The target is a bacterial R3H domain-containing protein.

Target sequence: MSQSDDRTVDQLNEEADIAADYLEGLLDIADYEGDIEMGIRNNRPVVQIVADDDTDIKHLIGRKGEVVDALQQLTRLAVQQKTGERSHLIVDVDGYLKRKRQRLRNMALDAIDEVRETGEPVSLDPMNSFERKIVHDVVREEGMKSRSHGEEPHRYVTVYRKAAAQPAEADGDVDSDVEEFDEE

Starting minibinder sequence: IDEAFEKALKKIKNPKDKREFEKDFKAIIKLAKAFEENGDEDDEYSLRAVEIVIEALIERRAERQ

In silico complex, binder last:
């Protein structure tokens, strides 16, 4: 009758609490001056390590966010150990992932504008699968198509117009490798 | 998982530094022990993530000296 919604909220709160406890222990050991902020966004727990002006937190971010990624993986495993279920919680450090997401969104929007202006496909610089997903999502939201090409670490996204924009173009060279995404 | 911790310990010869290292990484050691007790130690994701975090914290500590 009304079981699913209550359990989802309870699970998300439990994941955030476990994640916060784990990360607080880590910060204490590393002697970092900072706080943990918790929240839920888009049905996912979000835990953010924040710092005041006197704390150099860049070591928790690492080169290209590798430490943030590692912290997220370890925290998800710590949560899974306690709950028995795979966690999709997000760990961010000093807004690093938020800024990275905004930067990728802007890059995607610029590529979309260029496609609209020139009509030619636009390729972005290589990026990892998380970053490519962000670009794909932005492109889909804007009503265009995108496709990933190449192999890691050189895999990249190309943005282009929807092929079905005009019925009069029947026999274009259409690449059938484009994956379809479900619309809601 | 204890392997990443033992690798870091082998780089530290001074007994005082070993105690400080163990104290600094108690939360990471707790996570590693939980995996050892409850699961297969073959998860390369867990080992790599532990090494990345440990190395970042060692680098910060060297910088504070």
């Amino acid at each position: 009758m009304s079981q699913s919604d209550d359990r989802t909220v309870d699970q998300l709160n439990e994941e955030a609490d476990i994640a916060a406890d784990y990360l607080e222990g880590l910060l204490d050991i590393a002697d970092y001056e900072g706080d943990i902020e918790m929240g839920i966004r888009n049905n996912r727990p979000v835990v953010q390590i924040v710092a005041d002006d006197d704390t150099d937190i860049k070591h928790l971010i690492g080169r290209k966010g590798e430490v943030v990624d590692a912290l997220q993986q370890l925290t998800r495993l710590a949560v899974q150990q306690k709950t028995g279920e795979r966690s999709h919680l997000i760990v961010d450090v000093d807004g690093y992932l938020k800024r990275k997401r905004q930067r990728l969104r802007n890059m995607a929007l610029d590529a979309i504008d260029e496609v609209r202006e020139t009509g030619e496909p636009v390729s972005l610089d290589p990026m990892n699968s998380f970053e490519r997903k962000i670009v794909h999502d932005v492109v889909r939201e804007e009503g265009m198509k995108s496709r990933s090409h190449g192999e890691e670490p050189h895999r990249y996204v190309t943005v282009y117009r929807k092929a079905a924009a005009q019925p009069a173009e029947a026999d274009g060279d259409v690449d059938s490798d484009v994956e379809e995404f479900d619309e809601e | 998982i204890d392997e990443a911790f033992e690798k870091a310990l082998k780089k530290i010869k001074n007994p005082k530094d070993k105690r400080e290292f163990e104290k600094d990484f108690k939360a990471i050691i707790k996570l590693a022990k939980a995996f050892e007790e409850n699961g297969d130690e073959d998860d390369e994701y867990s080992l790599r993530a532990v090494e990345i975090v440990i190395e970042a914290l060692i680098e910060r500590r060297a910088e504070r000296q």

All structures and binding changes described here come from computation, and none was observed in an experiment.

## Candidate 1: L31G + F35A

These mutations removed two large side chains from the binder's second helix. Their original contacts were unknown, because the starting design could not be placed reliably on the target. Predicted affinity was essentially unchanged, and the starting design was kept. Ala35 rested against the target's Leu77, which Gly31 only grazed.

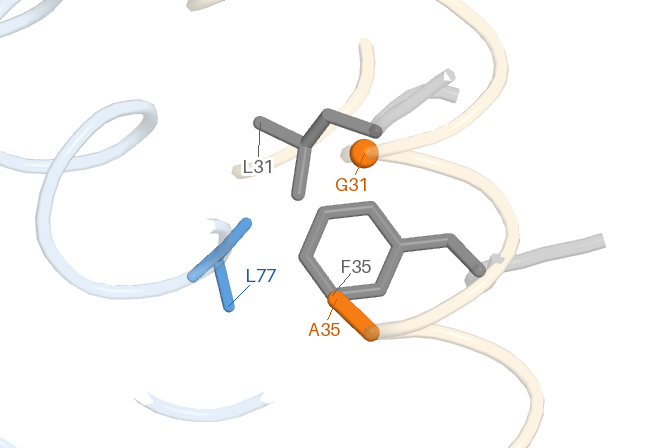
L31G + F35A near the target's Leu77, with the old binder overlaid on the new pose, old side chains in gray, new ones in orange and target residues in blue. The close-ups each come from a single predicted structure, whose polar contacts are dashed; the text goes by what most predictions agree on, which may be fewer bonds.

## Candidate 2: N38Q + V50F + L57F

The binder's Asn38, in the second helix, and Val50 and Leu57, in the third, likewise had no known partners. Enlarging them left predicted affinity about the same, and the mutations were dropped. Phe57 lay against the target's Leu26, Ala30 and Leu60, but Phe50 only brushed Leu74, and Gln38 made no lasting contact.

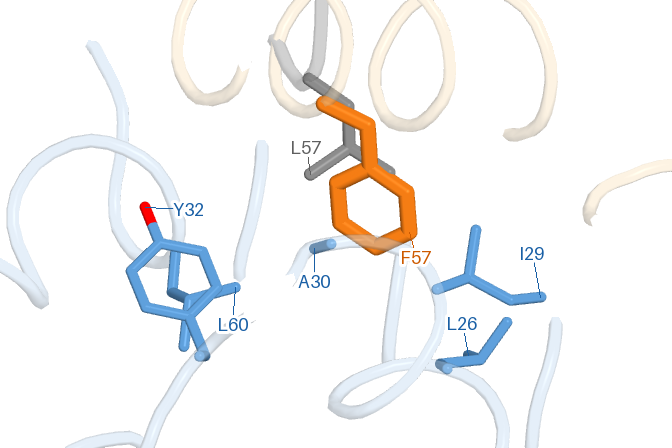
L57F among the target's Leu26, Ile29, Ala30, Tyr32 and Leu60.

## Candidate 3: I52V + R60N + R64L

Here the starting design's third helix lost a methyl group and two positive charges, at positions with no established contacts. The combination was predicted to destabilize the complex. Its placement remained uncertain, so no structural cause could be assigned.

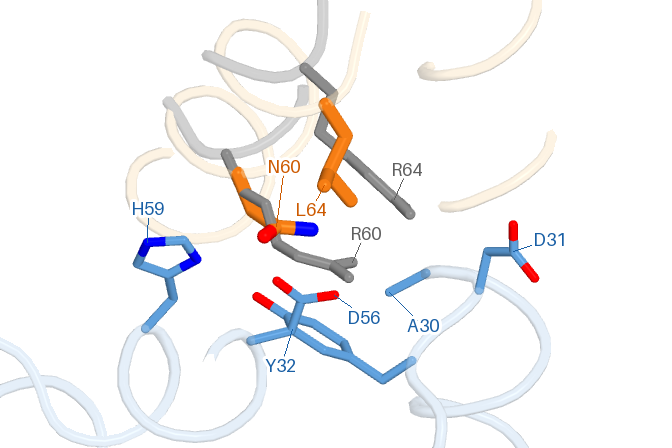
R60N + R64L near the target's Ala30, Asp31, Tyr32, Asp56 and His59.

## Candidate 4: F25Y + I52M

The binder's Phe25 gained a hydroxyl, and the branched Ile52 became a flexible methionine. Neither had a known partner. Predicted affinity decreased, and again there was no dependable binding geometry to explain why.

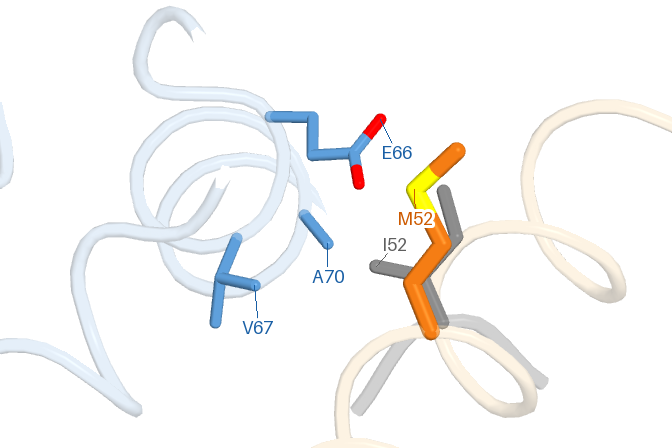
I52M beside the target's Glu66, Val67 and Ala70.

## Candidate 5: R60E + R64Y

The binder's Arg60 and Arg64, their contacts still undefined, became acidic and aromatic, respectively. A decrease in predicted affinity followed. Removing positive charge may be unfavorable against this acidic target, but the position of the binder was too uncertain to show it.

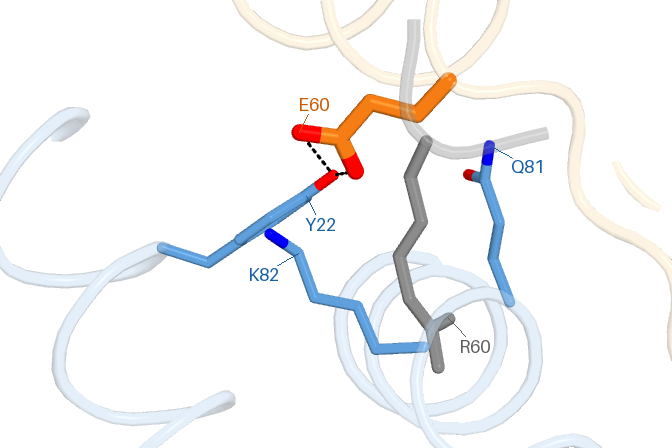
R60E near the target's Tyr22, Gln81 and Lys82, with the old binder overlaid on the new pose.

## Candidate 6: I52E + L57V + R60Y

This candidate added an acid, shortened a leucine and replaced an arginine with a ring, all at third-helix positions without known contacts. These mutations were predicted to destabilize the complex and gave no reliable placement to interpret. The starting design remained the best so far.

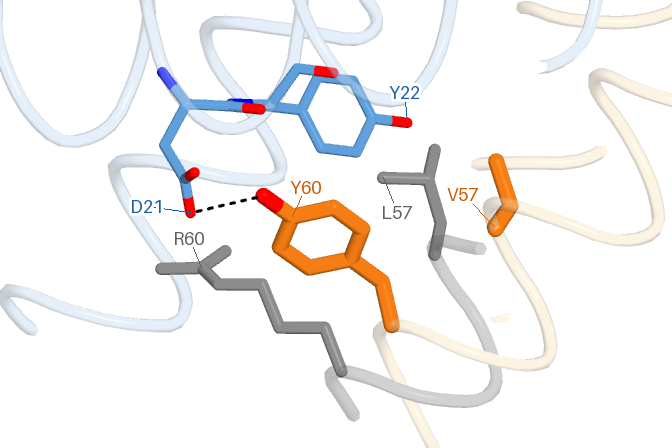
R60Y + L57V near the target's Asp21 and Tyr22, with the old binder overlaid on the new pose.

## Candidate 7: F35M + R60H

The binder's Phe35 and Arg60, neither with a defined partner, became methionine and histidine. Predicted affinity increased, making this the best design so far. Met35 settled against the target's Leu77, and His60 against Ala30 and His59. A pliable hydrophobic chain and a compact ring may have helped seat the two helices, although their contributions could not be separated.

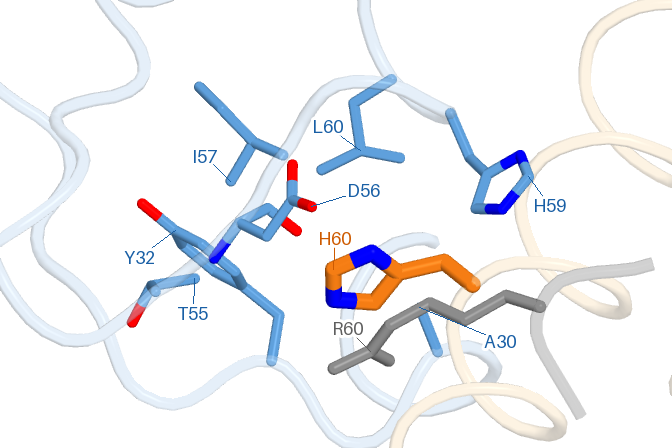
R60H near the target's Ala30, Tyr32, Asp56, His59 and Leu60.

## Candidate 8: F21H

Phe21, in the binder's second helix, touched the target's Leu26 and Ile29. With the more polar histidine there, predicted affinity hardly moved, and the mutation was not kept. His21 made no lasting contact, and the binder shifted. Its Ile28 left the target's Tyr22 and Leu74, while its Leu31 and Val50 took up those respective contacts, perhaps offsetting the loss.

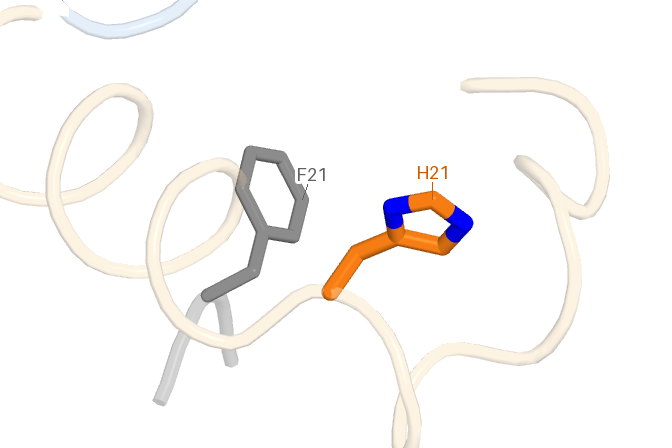
F21H, with the old binder overlaid on the new pose and no target residue close enough to draw.

## Candidate 9: F21L + I28F + L31N

Along the binder's second helix, Phe21 touched the target's Leu26 and Ile29; Ile28 touched Tyr22, Leu74, Leu77 and Ala78; and Leu31 touched Leu77 and Gln81. The three mutations were predicted to stabilize the complex and were carried forward.

The binder shifted, bringing Phe28 against the target's Leu26 and Leu74. Leu21 only skimmed Ile29, and Asn31 lightly met Tyr22 and Gln81. The binder's Val50 gained contact with the target's Leu74, while its Ser46 lost a hydrogen bond to Gln73. An aromatic ring bridging two leucines is a plausible source of the gain, but I28F was not tested alone.

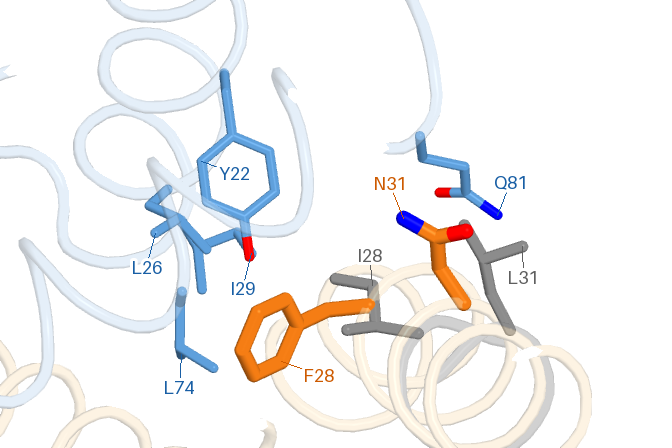
I28F + L31N near the target's Tyr22, Leu26, Ile29, Leu74 and Gln81, with the old binder overlaid on the new pose.

## Candidate 10: F25Y + E63K

The binder's Phe25 rested on the target's Ile29. Its Glu63 formed a salt bridge with the target's Lys58 and a hydrogen bond with His59, but also sat near the like-charged Asp56. Predicted affinity decreased sharply.

Lys63 paired with Asp56 but lost Lys58 and His59, and Tyr25 had no steady partner. Elsewhere, the binder's Leu57 and Arg61 gained contacts, while its Arg64 left the target's Asp31. Relieving the repulsion apparently did not repay the lost interactions, though either mutation could have been responsible.

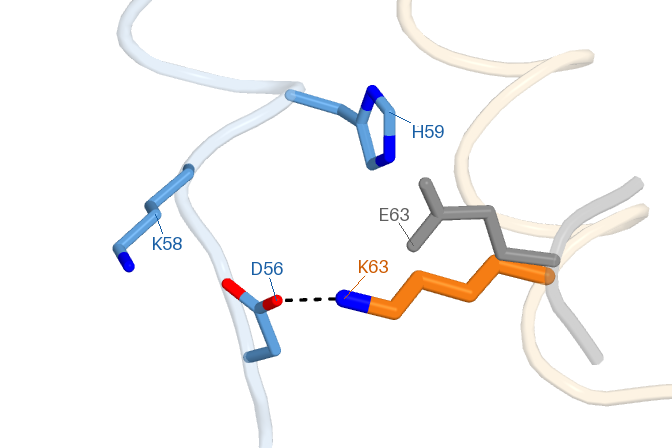
E63K beside the target's Asp56, Lys58 and His59.

## Candidate 11: A49E + E63R

Ala49, in the binder's third helix, lay against the target's Ala70, Gln73 and Leu74, while Glu63 engaged Lys58 and His59. This pair of mutations was predicted to destabilize the complex. Glu49 kept the same neighbors, and Arg63 retained the hydrogen bond to His59 but not the Lys58 salt bridge. That loss, or the cost of placing a carboxylate on a largely nonpolar surface, could explain the result.

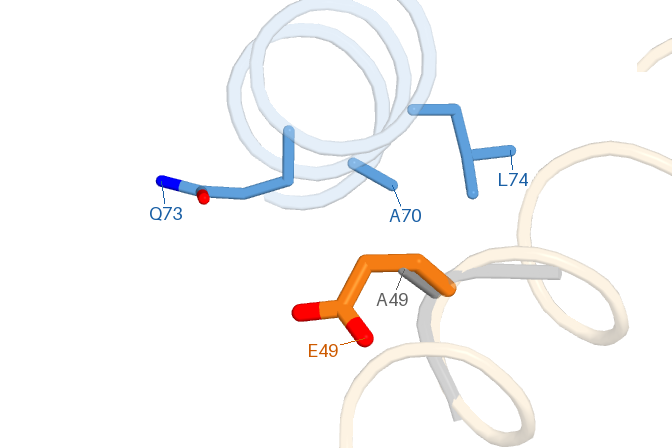
A49E against the target's Ala70, Gln73 and Leu74.

## Candidate 12: I52R

The binder's Ile52 covered the target's Glu66, Val67 and Ala70. With arginine in its place, predicted affinity decreased. Arg52 formed a salt bridge with Glu66 but gave up Val67 and Ala70, while the binder's Met35 reached the target's Gln81. An exposed ion pair competes with water, and it probably contributed less than the lost nonpolar contacts.

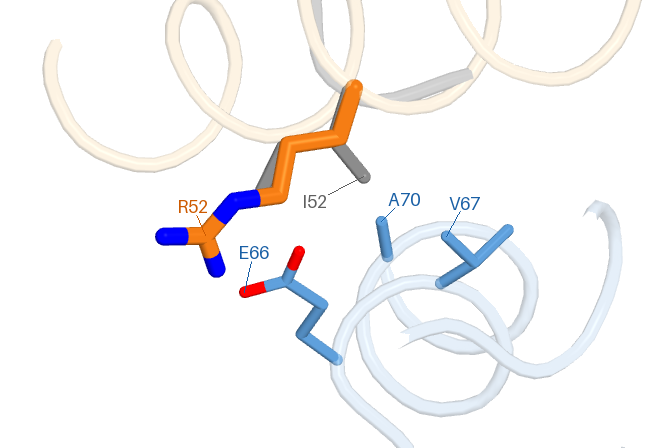
I52R near the target's Glu66, Val67 and Ala70.

## Candidate 13: V50A + I52T

The binder's Val50 touched the target's Leu74, and Ile52 touched Glu66, Val67 and Ala70. Shortening both increased predicted affinity and gave a new best design so far. Ala50 and Thr52 retained all those partners, so the contacts alone did not explain the gain. Smaller side chains may have let the third helix sit more comfortably.

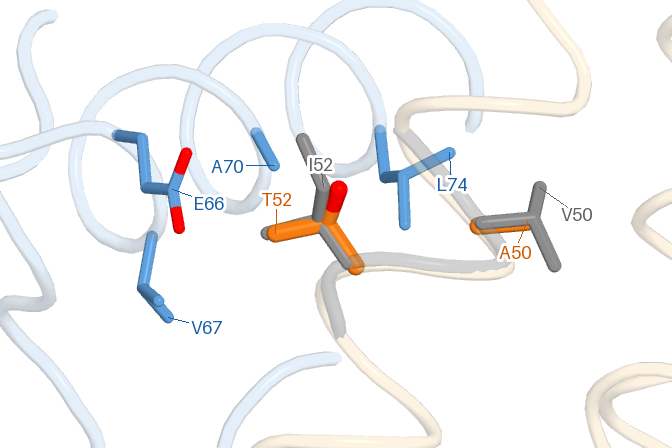
V50A + I52T beside the target's Glu66, Val67, Ala70 and Leu74.

## Candidate 14: A50L

The binder's Ala50, in contact with the target's Leu74, was enlarged to leucine. The result was a large decrease in predicted affinity. Leu50 still touched Leu74, but the binder's Phe28 no longer did, suggesting that the added bulk displaced the ring. Phenylalanine at position 50 had brought no net penalty in candidate 2, but that design had other mutations and lacked Phe28.

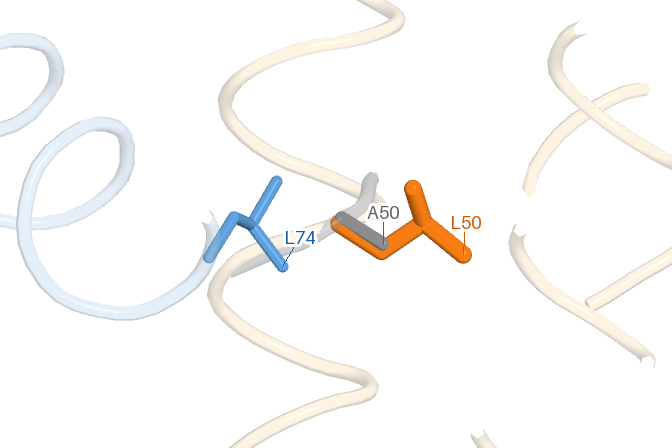
A50L against the target's Leu74.

## Candidate 15: D24V + Y45R

The binder's Asp24 lay against the target's Ile29, and Tyr45, in the loop before the third helix, grazed Gln73. The mutations were predicted to destabilize the complex strongly. Val24 still touched Ile29, and Arg45 gained closer contact and a backbone hydrogen bond with Gln73. However, the binder's Phe25 lost Ile29, which may have outweighed the new bond.

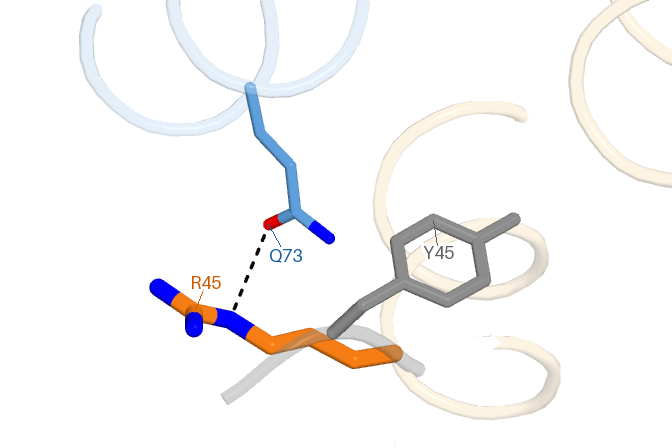
Y45R near the target's Gln73, with the old binder overlaid on the new pose.

## Candidate 16: D24N + F28Y + L57M

In the best design so far, Asp24 touched the target's Ile29, Phe28 touched Leu26 and Leu74, and Leu57 touched Leu26 and Ala30. Predicted affinity decreased steeply with these three conservative mutations.

Asn24 loosened its contact, whereas Tyr28 and Met57 kept their partners, and the binder's His60 gained a hydrogen bond to the backbone of the target's Asp56. These small differences did not account for so large an effect. A tyrosine hydroxyl among leucines, or the greater flexibility of methionine, may have been costly.

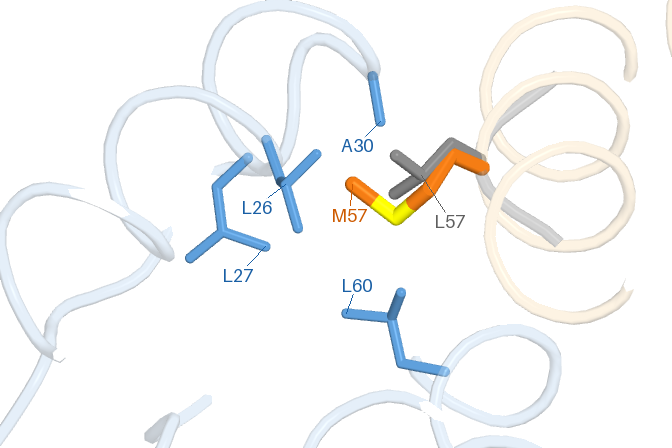
L57M among the target's Leu26, Leu27, Ala30 and Leu60.

## Candidate 17: Y45S

The binder's loop residue Tyr45, only lightly touching the target's Gln73, became serine. This mutation was predicted to stabilize the complex and was kept. Ser45 also just grazed Gln73. The binder's Met35 gained contact with the target's Gln81, while its His60 left Ala30 and His59. Removing a little-used ring may have let the binder settle differently, but the contacts gave no clear explanation.

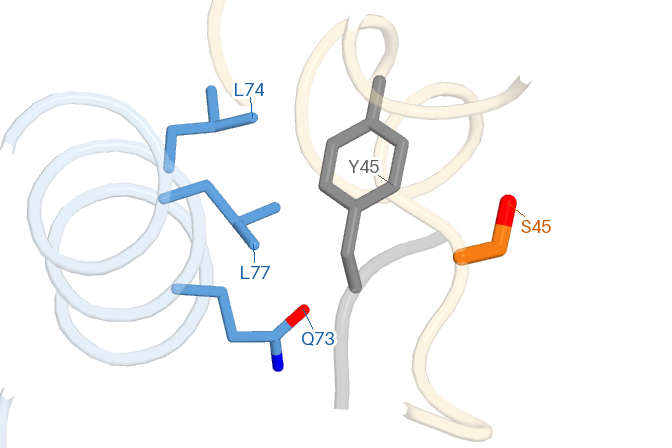
Y45S near the target's Gln73, Leu74 and Leu77.

## Candidate 18: E37R + E59R

The binder's Glu37 had no lasting contact, and its Glu59 rested against the target's His59. Reversing both charges greatly decreased predicted affinity.

The arginines kept the same contact pattern, and the binder's Ser45 and His60 gained hydrogen bonds. However, the target's Gln81 lost both a hydrogen bond from the binder's Asn31 and its contact with Met35. The charge reversals may have disturbed the fit indirectly, even though the target is acidic overall.

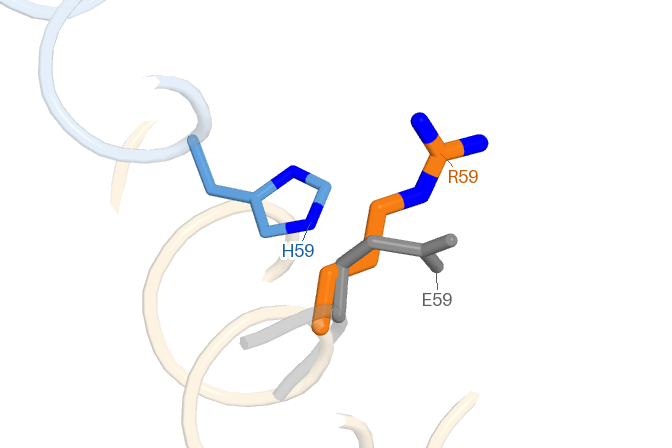
E59R beside the target's His59.

## The final design

Candidate 17 was the best overall, with a confidently modelled interface and far higher predicted affinity than the starting design. It carried F21L + I28F + L31N + F35M + Y45S + V50A + I52T + R60H.

Final sequence: IDEAFEKALKKIKNPKDKRELEKDFKAFIKNAKAMEENGDEDDESSLRAAETVIEALIEHRAERQ

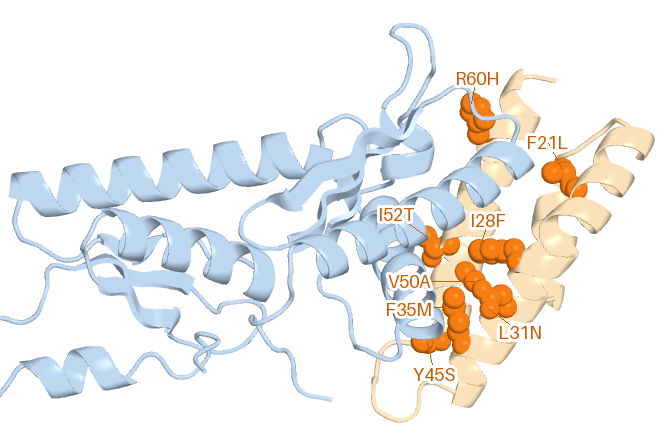
The final complex, with the target in pale blue, the binder in pale orange and the mutated side chains as orange spheres.

The predictions favored a hydrophobic center built from the binder's second and third helices. Phe28 bridged the target's Leu26 and Leu74, Phe25 and Asp24 met Ile29, and Leu57 covered Leu26 and Ala30. A flexible nonpolar Met35 suited the target's Leu77, Ala78 and Gln81. Along the target helix from Glu66 to Leu74, small uncharged side chains were favored: the binder's Ala49, Ala50, Thr52, Val53 and Ala56, with Ser45 in the preceding loop.

Polar contacts lined the edges. The binder's Asn31 hydrogen-bonded to the target's Gln81, Glu63 did so to His59, and His60 lay against Tyr32. The binder's Arg61 and Arg64 formed salt bridges with the target's Asp31 and Glu33, respectively.

The predictions argued most directly against leucine at binder position 50 once Phe28 was present, and against arginine at 52. Less certainly, because the mutations came in groups, they disfavored tyrosine at 25 or 28, an acid at 49, and positive charge at 37, 45, 59 or 63. Overall, they favored preserving close nonpolar packing over trading it for a new salt bridge or hydrogen bond.